Side-chain swaps in an antibody Fv designed against a Bet v I/Major latex protein

The target was a Bet v I/Major latex protein domain-containing protein from Pentapetalae: MVHTVTQEYTSCIPAPRLFKAIVTESQDVIPKAMPEAFKCIEVVGDLKITKFPEGGEFKYMKHKTDCVDTTNLFCKSTLVEGDVLGDKLESVVHEVKYEPSGSGCVVKSTNHYHAKPGAVLNEEELKAGSVKAMGLYKAVEEYLLANPTVCA

The starting Fv was: VH: QVQLQQPGAELVRPGASVKLSCKASGYIFSVFVMNWFKQRPDQGLEWIGRIEILTDLIHYNQKFKDKAILTVDRSSSTAYMQLSSLTSEDSAVYYCTRSPDFGYNSYPLNYWGQGTSVTVSS VL: DVVMTQTPLSLPVSLGDQASISCRSSQTVLNSNGNTYLHWYLQKPGQSPKLLIYKDSNRFSGVPDRFSGSGSGTDFTLKISRVEAEDLGVYFCSQNRGYPWTFGGGTKLEIK

Predicted structure:
Amino acid sequence: MVHTVTQEYTSCIPAPRLFKAIVTESQDVIPKAMPEAFKCIEVVGDLKITKFPEGGEFKYMKHKTDCVDTTNLFCKSTLVEGDVLGDKLESVVHEVKYEPSGSGCVVKSTNHYHAKPGAVLNEEELKAGSVKAMGLYKAVEEYLLANPTVCA
Amino acid sequence: QVQLQQPGAELVRPGASVKLSCKASGYIFSVFVMNWFKQRPDQGLEWIGRIEILTDLIHYNQKFKDKAILTVDRSSSTAYMQLSSLTSEDSAVYYCTRSPDFGYNSYPLNYWGQGTSVTVSS
Amino acid sequence: DVVMTQTPLSLPVSLGDQASISCRSSQTVLNSNGNTYLHWYLQKPGQSPKLLIYKDSNRFSGVPDRFSGSGSGTDFTLKISRVEAEDLGVYFCSQNRGYPWTFGGGTKLEIK
């Protein structure tokens, strides 16, 4: 069973720059932008291994990079491992598009939640969790504003 | 470095209101939650409530829903708590403390302001 | 509300003693996700609370290994294997499994 949640984030950062910060240079940017939520990101082949700071429920997550399109500013990745999946989720597929808008961009995010056989997902809980995930975009946006040469 | 700056003391009259400030620096204010606590000398800490700065969503302890109003000023990175209809029972130290509001993990409260001592005196 | 009951209220010790502080919750603070939302704080005179132990048994960064936490879903213990002068103050347990978040009444660790 697959539940799909879509969201948008509007940023003052130009699309190519935000795409670099979150997708292609994430391991150099995200832990600096939000060190209280991300200890480090390690890239091993097509895997991104995100490690969380001590003190939370979850220690790490692994995403497989399925597609990176630097021309159209699109990324498809799949959360394939980590205790963030819990006992109900098999995987989460993330499809994210960065579209120019004025001097900034709109980030269009579509997340496909693949339930384990027999598991029942609460759609309202998935939507609420997606709203809180927008904090990453805000943190990176503020980091880039404070550091004009990063991903320039 | 993370700092939460609170005034040290407030002296107020019964029946008045007071607005306590908590000025944040050294981190991205908008992606955290600000919590407020009350501590009287002979009692433990009481959670008053929290404000999710990104969304303006406020959660009050029911005990304080008619006593406290939580607000933020994003331009000054300052959280506020207004206490109304003050009585001697409101004489306490009030702390602000932040927590990350990121959807994967919940983290324990490890950054606290120094507290504001409120004295309600006739 | 989840009531947090600490014992003792006052714990007189000599430096070098082992100390043990108990905390009981009126409802389980063990979540179905396997995490126990029980934390320990130390508040020294004139200071704000400082985190010692999070989620039952995990020492926070910089906390000496003479501090340890243990427990079950409702009964928890903080132990100090050898009390030092810097350990004196009031210890609080807290839960954040559910709203409102609640604290115990405190245990004052003091010199005999």

Binder residues are marked HC (heavy chain) or LC (light chain), unmarked residues belong to the target, and numbering is sequential along each chain. All structures were computed, and every effect on binding was a judgement drawn from the predicted interface rather than a measurement.

The site comprised a helix spanning E125 to E142 and two loops, M34 to F38 and F52 to F58. On the helix, K132 formed salt bridges with HC E52 and HC D101. HC F102 lay among M34, A37, F38 and L136, while HC R98 paired with E36. The second loop, carrying the acidic E54 and E57, met CDR-H3 and the light chain.

In step 1, HC N105D was predicted to be severely damaging. The asparagine, in CDR-H3, had rested against G56 and F58 and hydrogen-bonded to the backbone of E57 and F58. The variant could not be placed reliably. Aspartate has a similar shape but lacks the amide donor and brings negative charge near E57, either of which may have mattered.

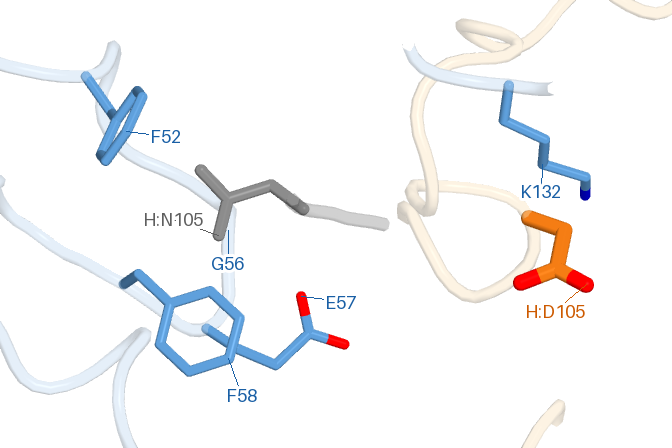
HC N105D overlaid on the earlier pose, with the old side chain gray, the new one orange and target residues, including G56, E57 and F58, blue. Dashes in these pictures mark polar contacts in a single prediction; a bond that most other predictions lack is treated as absent in the text.

Step 2, HC N105H, also ranked far worse than the starting design. Again no dependable pose emerged. Histidine can donate a hydrogen bond, so the size and geometry of asparagine probably counted as well.

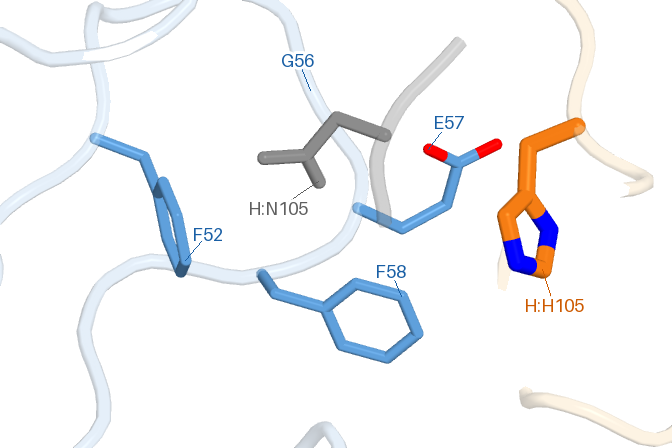
HC N105H overlaid on the earlier pose beside target F52, G56, E57 and F58.

HC D101E, in step 3, was predicted to be tolerated but brought no gain and was not kept. Both acids formed a salt bridge with K132, suggesting that this CDR-H3 position had room for either length.

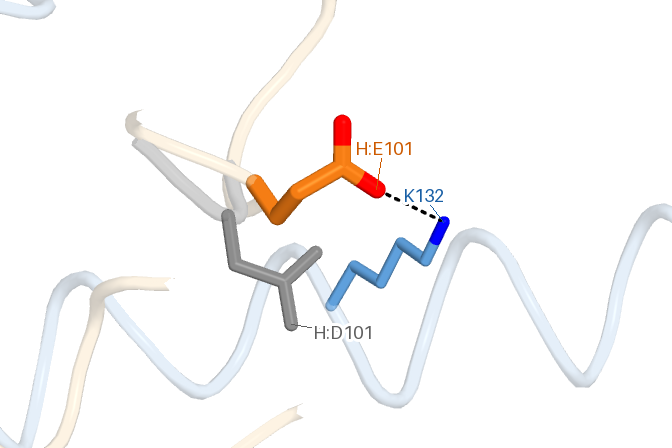
HC D101E with target K132.

With HC Y107E in step 4, the modelled interface deteriorated sharply. This CDR-H3 tyrosine had lain along P53, E54, G55 and G56 and hydrogen-bonded to the P53 backbone. The variant had no credible placement, plausibly because glutamate removed the broad ring and put an acid beside E54.

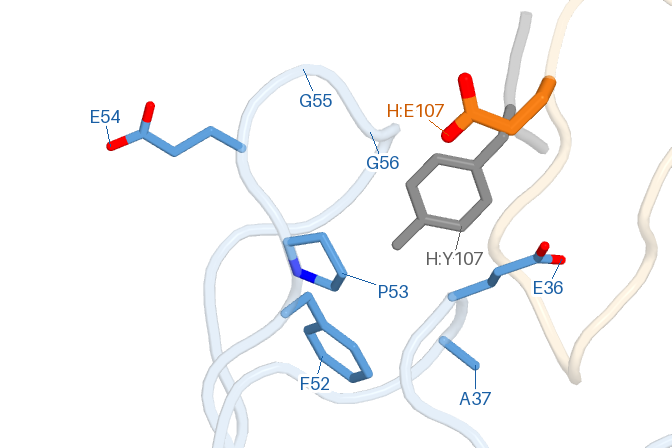
HC Y107E with the target loop from F52 to G56.

Step 5, HC G103Y, ranked level with the starting design, which remained the incumbent. Glycine at this CDR-H3 position had only grazed K132, whereas tyrosine reached M61 and A133. Neighbouring HC Y104 exchanged M61 and V84 for K132, so gains and losses may have cancelled.

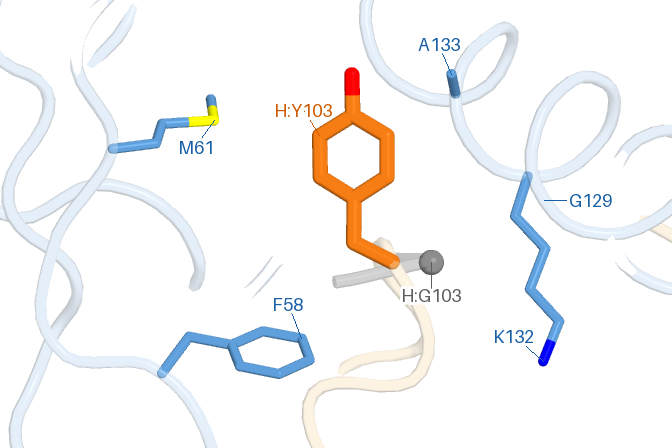
HC G103Y among target M61, G129, K132 and A133.

Step 6 combined HC N105P with HC Y107Q and ranked far worse. Both original side chains had hydrogen-bonded to the backbone of the second loop, and without them the pose was unresolved. Proline lacks a donor and glutamine a ring, but their effects could not be separated.

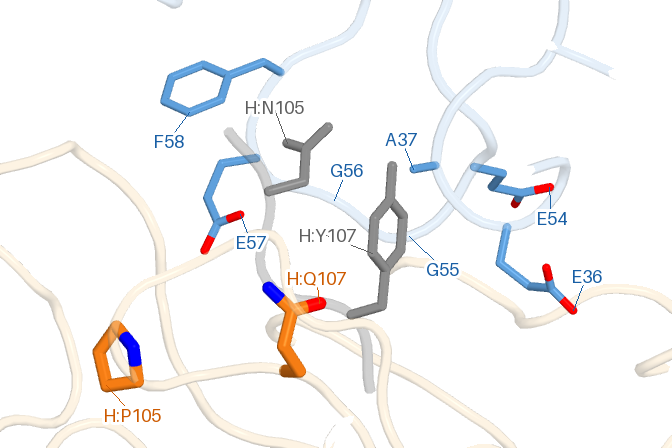
HC N105P and HC Y107Q overlaid on the earlier pose near target E54 to F58.

In step 7, HC G103M was predicted to be advantageous, and the variant became the incumbent. Methionine settled against K132 and A133, where glycine had offered almost nothing. HC Y104 left M61 and V84 for G129 and K132, gaining a hydrogen bond to the G129 backbone. A flexible nonpolar chain apparently suited this helix surface better than the rigid tyrosine tried earlier.

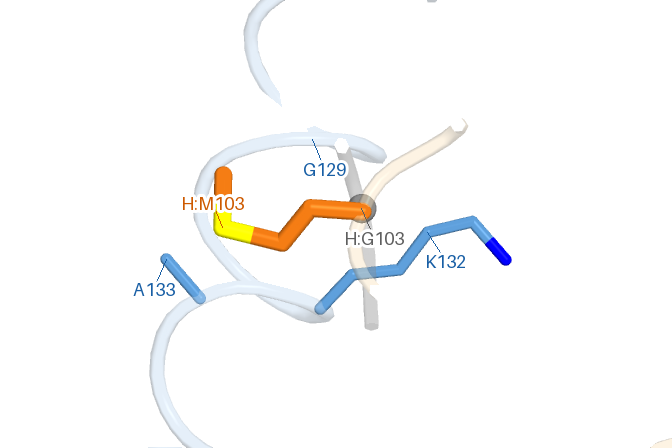
HC G103M with target G129, K132 and A133.

HC S30N left the ranking essentially unchanged in step 8 and was not adopted. The CDR-H1 asparagine preserved contact with K138 but lost serine's hydrogen bond to E142, which therefore seemed dispensable.

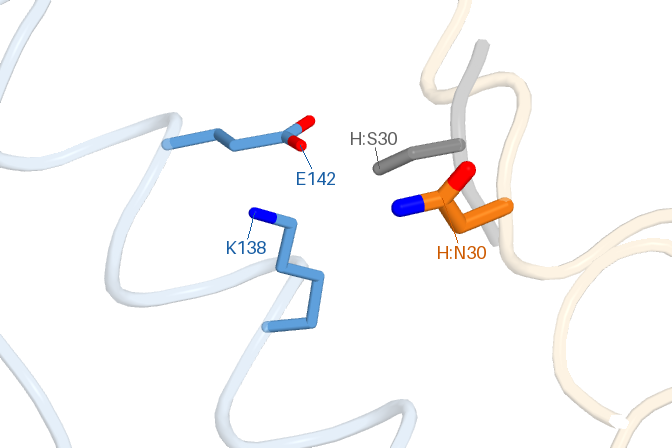
HC S30N with target K138 and E142.

Step 9 paired HC Y104T with HC Y107R, and the modelled interface deteriorated greatly. Threonine gave up the tyrosine's hold on G129 and K132 and merely brushed E57 and F58. Arginine found no lasting partner in place of P53 to G56, despite the nearby acids. The salt bridge from HC E52 to K132 also disappeared. Neither swap could be blamed alone.

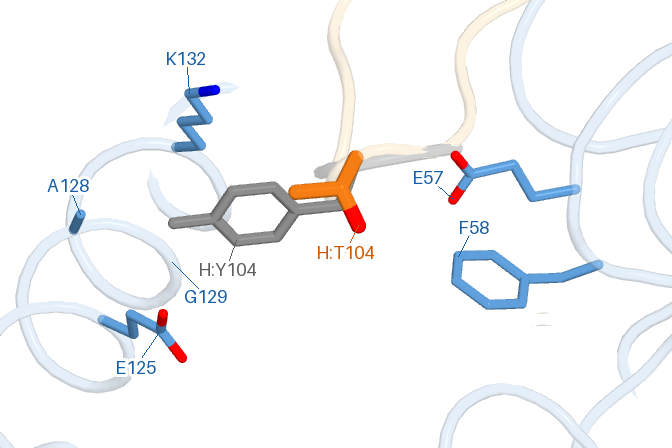
HC Y104T with target E57, F58, G129 and K132.

LC Y37R, in step 10, ranked better and was carried forward. The CDR-L1 tyrosine had hydrogen-bonded to E57, and arginine formed a salt bridge there instead. LC K55 lost its own bridge to E57, while HC S106 and LC N35 gained hydrogen bonds to that residue's backbone. Arginine may have been the better-placed counter-charge.

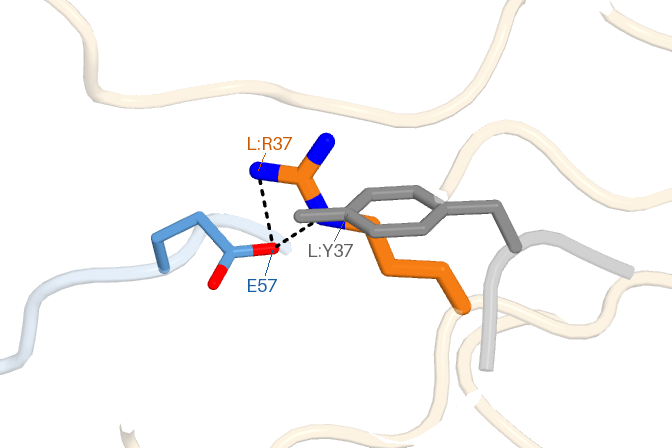
LC Y37R with target E57.

In step 11, LC N33R was predicted to be neutral, and the incumbent stood. This CDR-L1 swap traded a hydrogen bond to E57 for contact with F58. No new salt bridge formed, suggesting that positive charge near E57 helped only when suitably positioned.

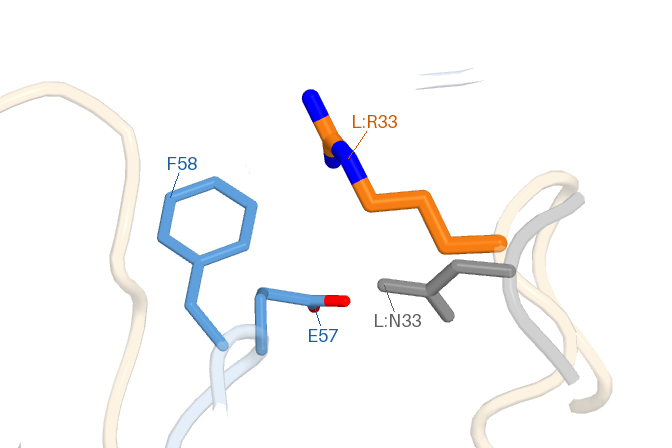
LC N33R with target E57 and F58.

Step 12, HC Y104F, was predicted to be damaging. In the incumbent, the tyrosine lay against G129 and K132 and hydrogen-bonded to the backbone of E125 and G129. Phenylalanine contacted F58 instead, so the hydroxyl probably helped hold the ring on the helix.

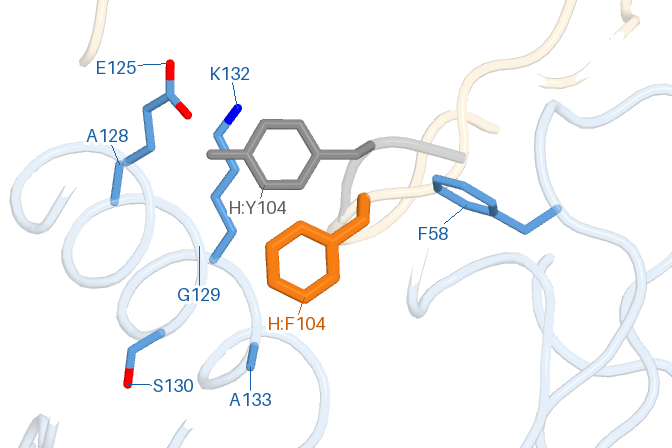
HC Y104F with target F58, E125, G129 and K132.

Step 13 joined HC L54I to HC Y104F and ranked worse than the incumbent. Here phenylalanine stayed by G129, still without the hydrogen bonds. In CDR-H2, isoleucine kept leucine's contact with K132 but not with G135. Its own effect was unclear, but it did not rescue the phenylalanine variant.

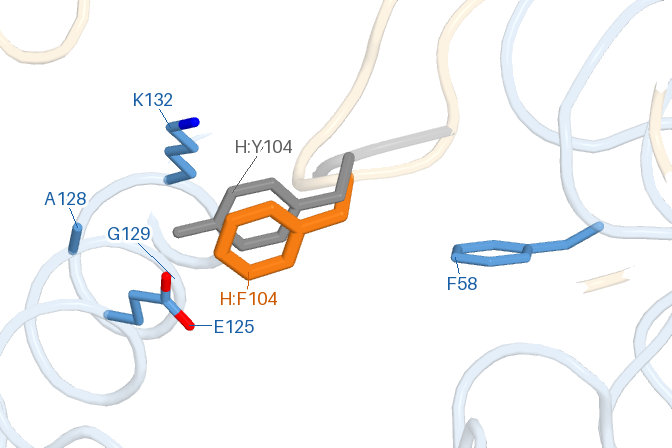
HC Y104F, as modelled alongside HC L54I, near target E125, G129 and K132.

HC P100L and LC N33R, together in step 14, were predicted to be tolerated, without displacing the incumbent. Leucine in CDR-H3 added A37 to proline's contact with E36, and arginine again exchanged E57 for F58. HC L54 lost touch with K132 and G135, perhaps offsetting any gain.

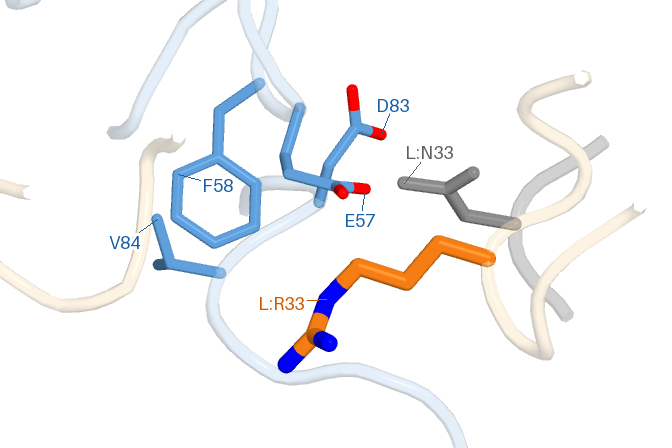
LC N33R with target E57, F58, D83 and V84.

Step 15 introduced HC I28P and HC F32Y in CDR-H1; the modelled interface improved, and both were kept. Phenylalanine had touched M34, whereas tyrosine lay against E36 and hydrogen-bonded to it. Proline gave up isoleucine's contact with A139 and made no consistent replacement. The new hydrogen bond was a plausible cause, but proline may have shaped the loop, and neither swap was tested alone.

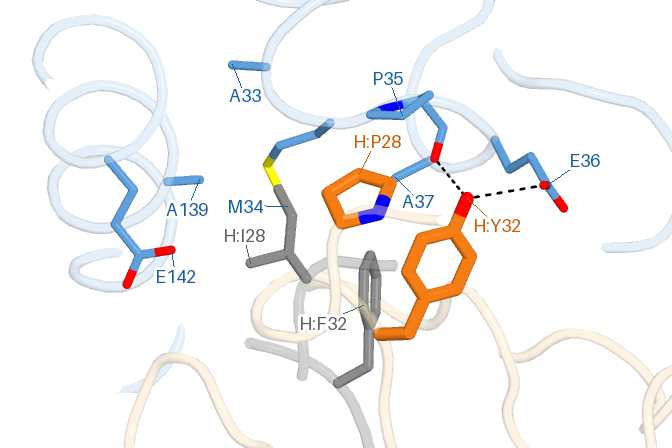
HC I28P and HC F32Y with target M34, E36, A139 and E142.

In step 16, HC T55K ranked far worse. The CDR-H2 threonine had rested against K132, while lysine contacted V131, and adjacent HC L54 lost G135 and A139. A long, positive side chain near K132 may have unsettled this part of the interface.

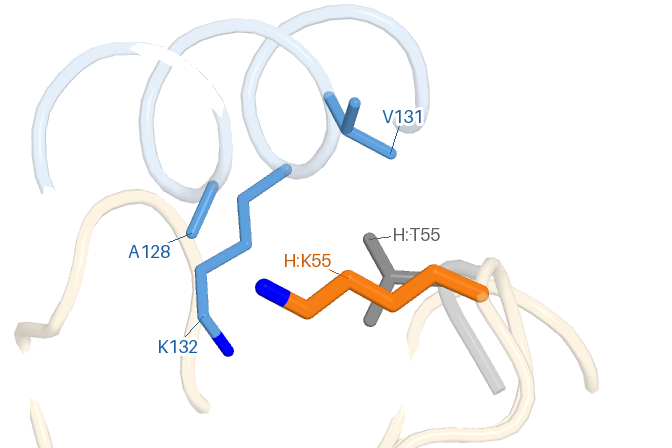
HC T55K with target A128, V131 and K132, the earlier binder overlaid on the new pose.

The best design came from step 15 and ranked far better than the start. It carried HC I28P, HC F32Y, HC G103M and LC Y37R: VH: QVQLQQPGAELVRPGASVKLSCKASGYPFSVYVMNWFKQRPDQGLEWIGRIEILTDLIHYNQKFKDKAILTVDRSSSTAYMQLSSLTSEDSAVYYCTRSPDFMYNSYPLNYWGQGTSVTVSS VL: DVVMTQTPLSLPVSLGDQASISCRSSQTVLNSNGNTRLHWYLQKPGQSPKLLIYKDSNRFSGVPDRFSGSGSGTDFTLKISRVEAEDLGVYFCSQNRGYPWTFGGGTKLEIK

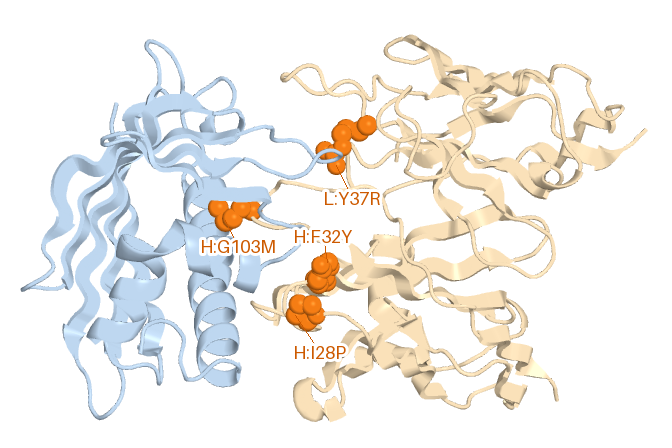
The final complex, with the target pale blue, the binder pale orange and side chains that differ from the start as orange spheres.

Overall, the predictions favored a binder that engaged the helix and both loops. Along P53 to F58, they favored asparagine at HC 105 and tyrosine at HC 107, both bonded to the target backbone, with arginine at LC 37 opposite E57. On the helix, they favored flexible, nonpolar methionine at HC 103 and tyrosine over phenylalanine at HC 104, although that tyrosine's hydrogen bonds were absent from the final model. Either acid served at HC 101. Near E36, tyrosine at HC 32 was favored jointly with proline at HC 28. HC E52, HC R98 and HC F102 supplied salt bridges or nonpolar contact but were never varied. The predictions argued against acidic or differently shaped replacements at HC 105 and HC 107, removal of the hydroxyl at HC 104, and lysine at HC 55 beside K132.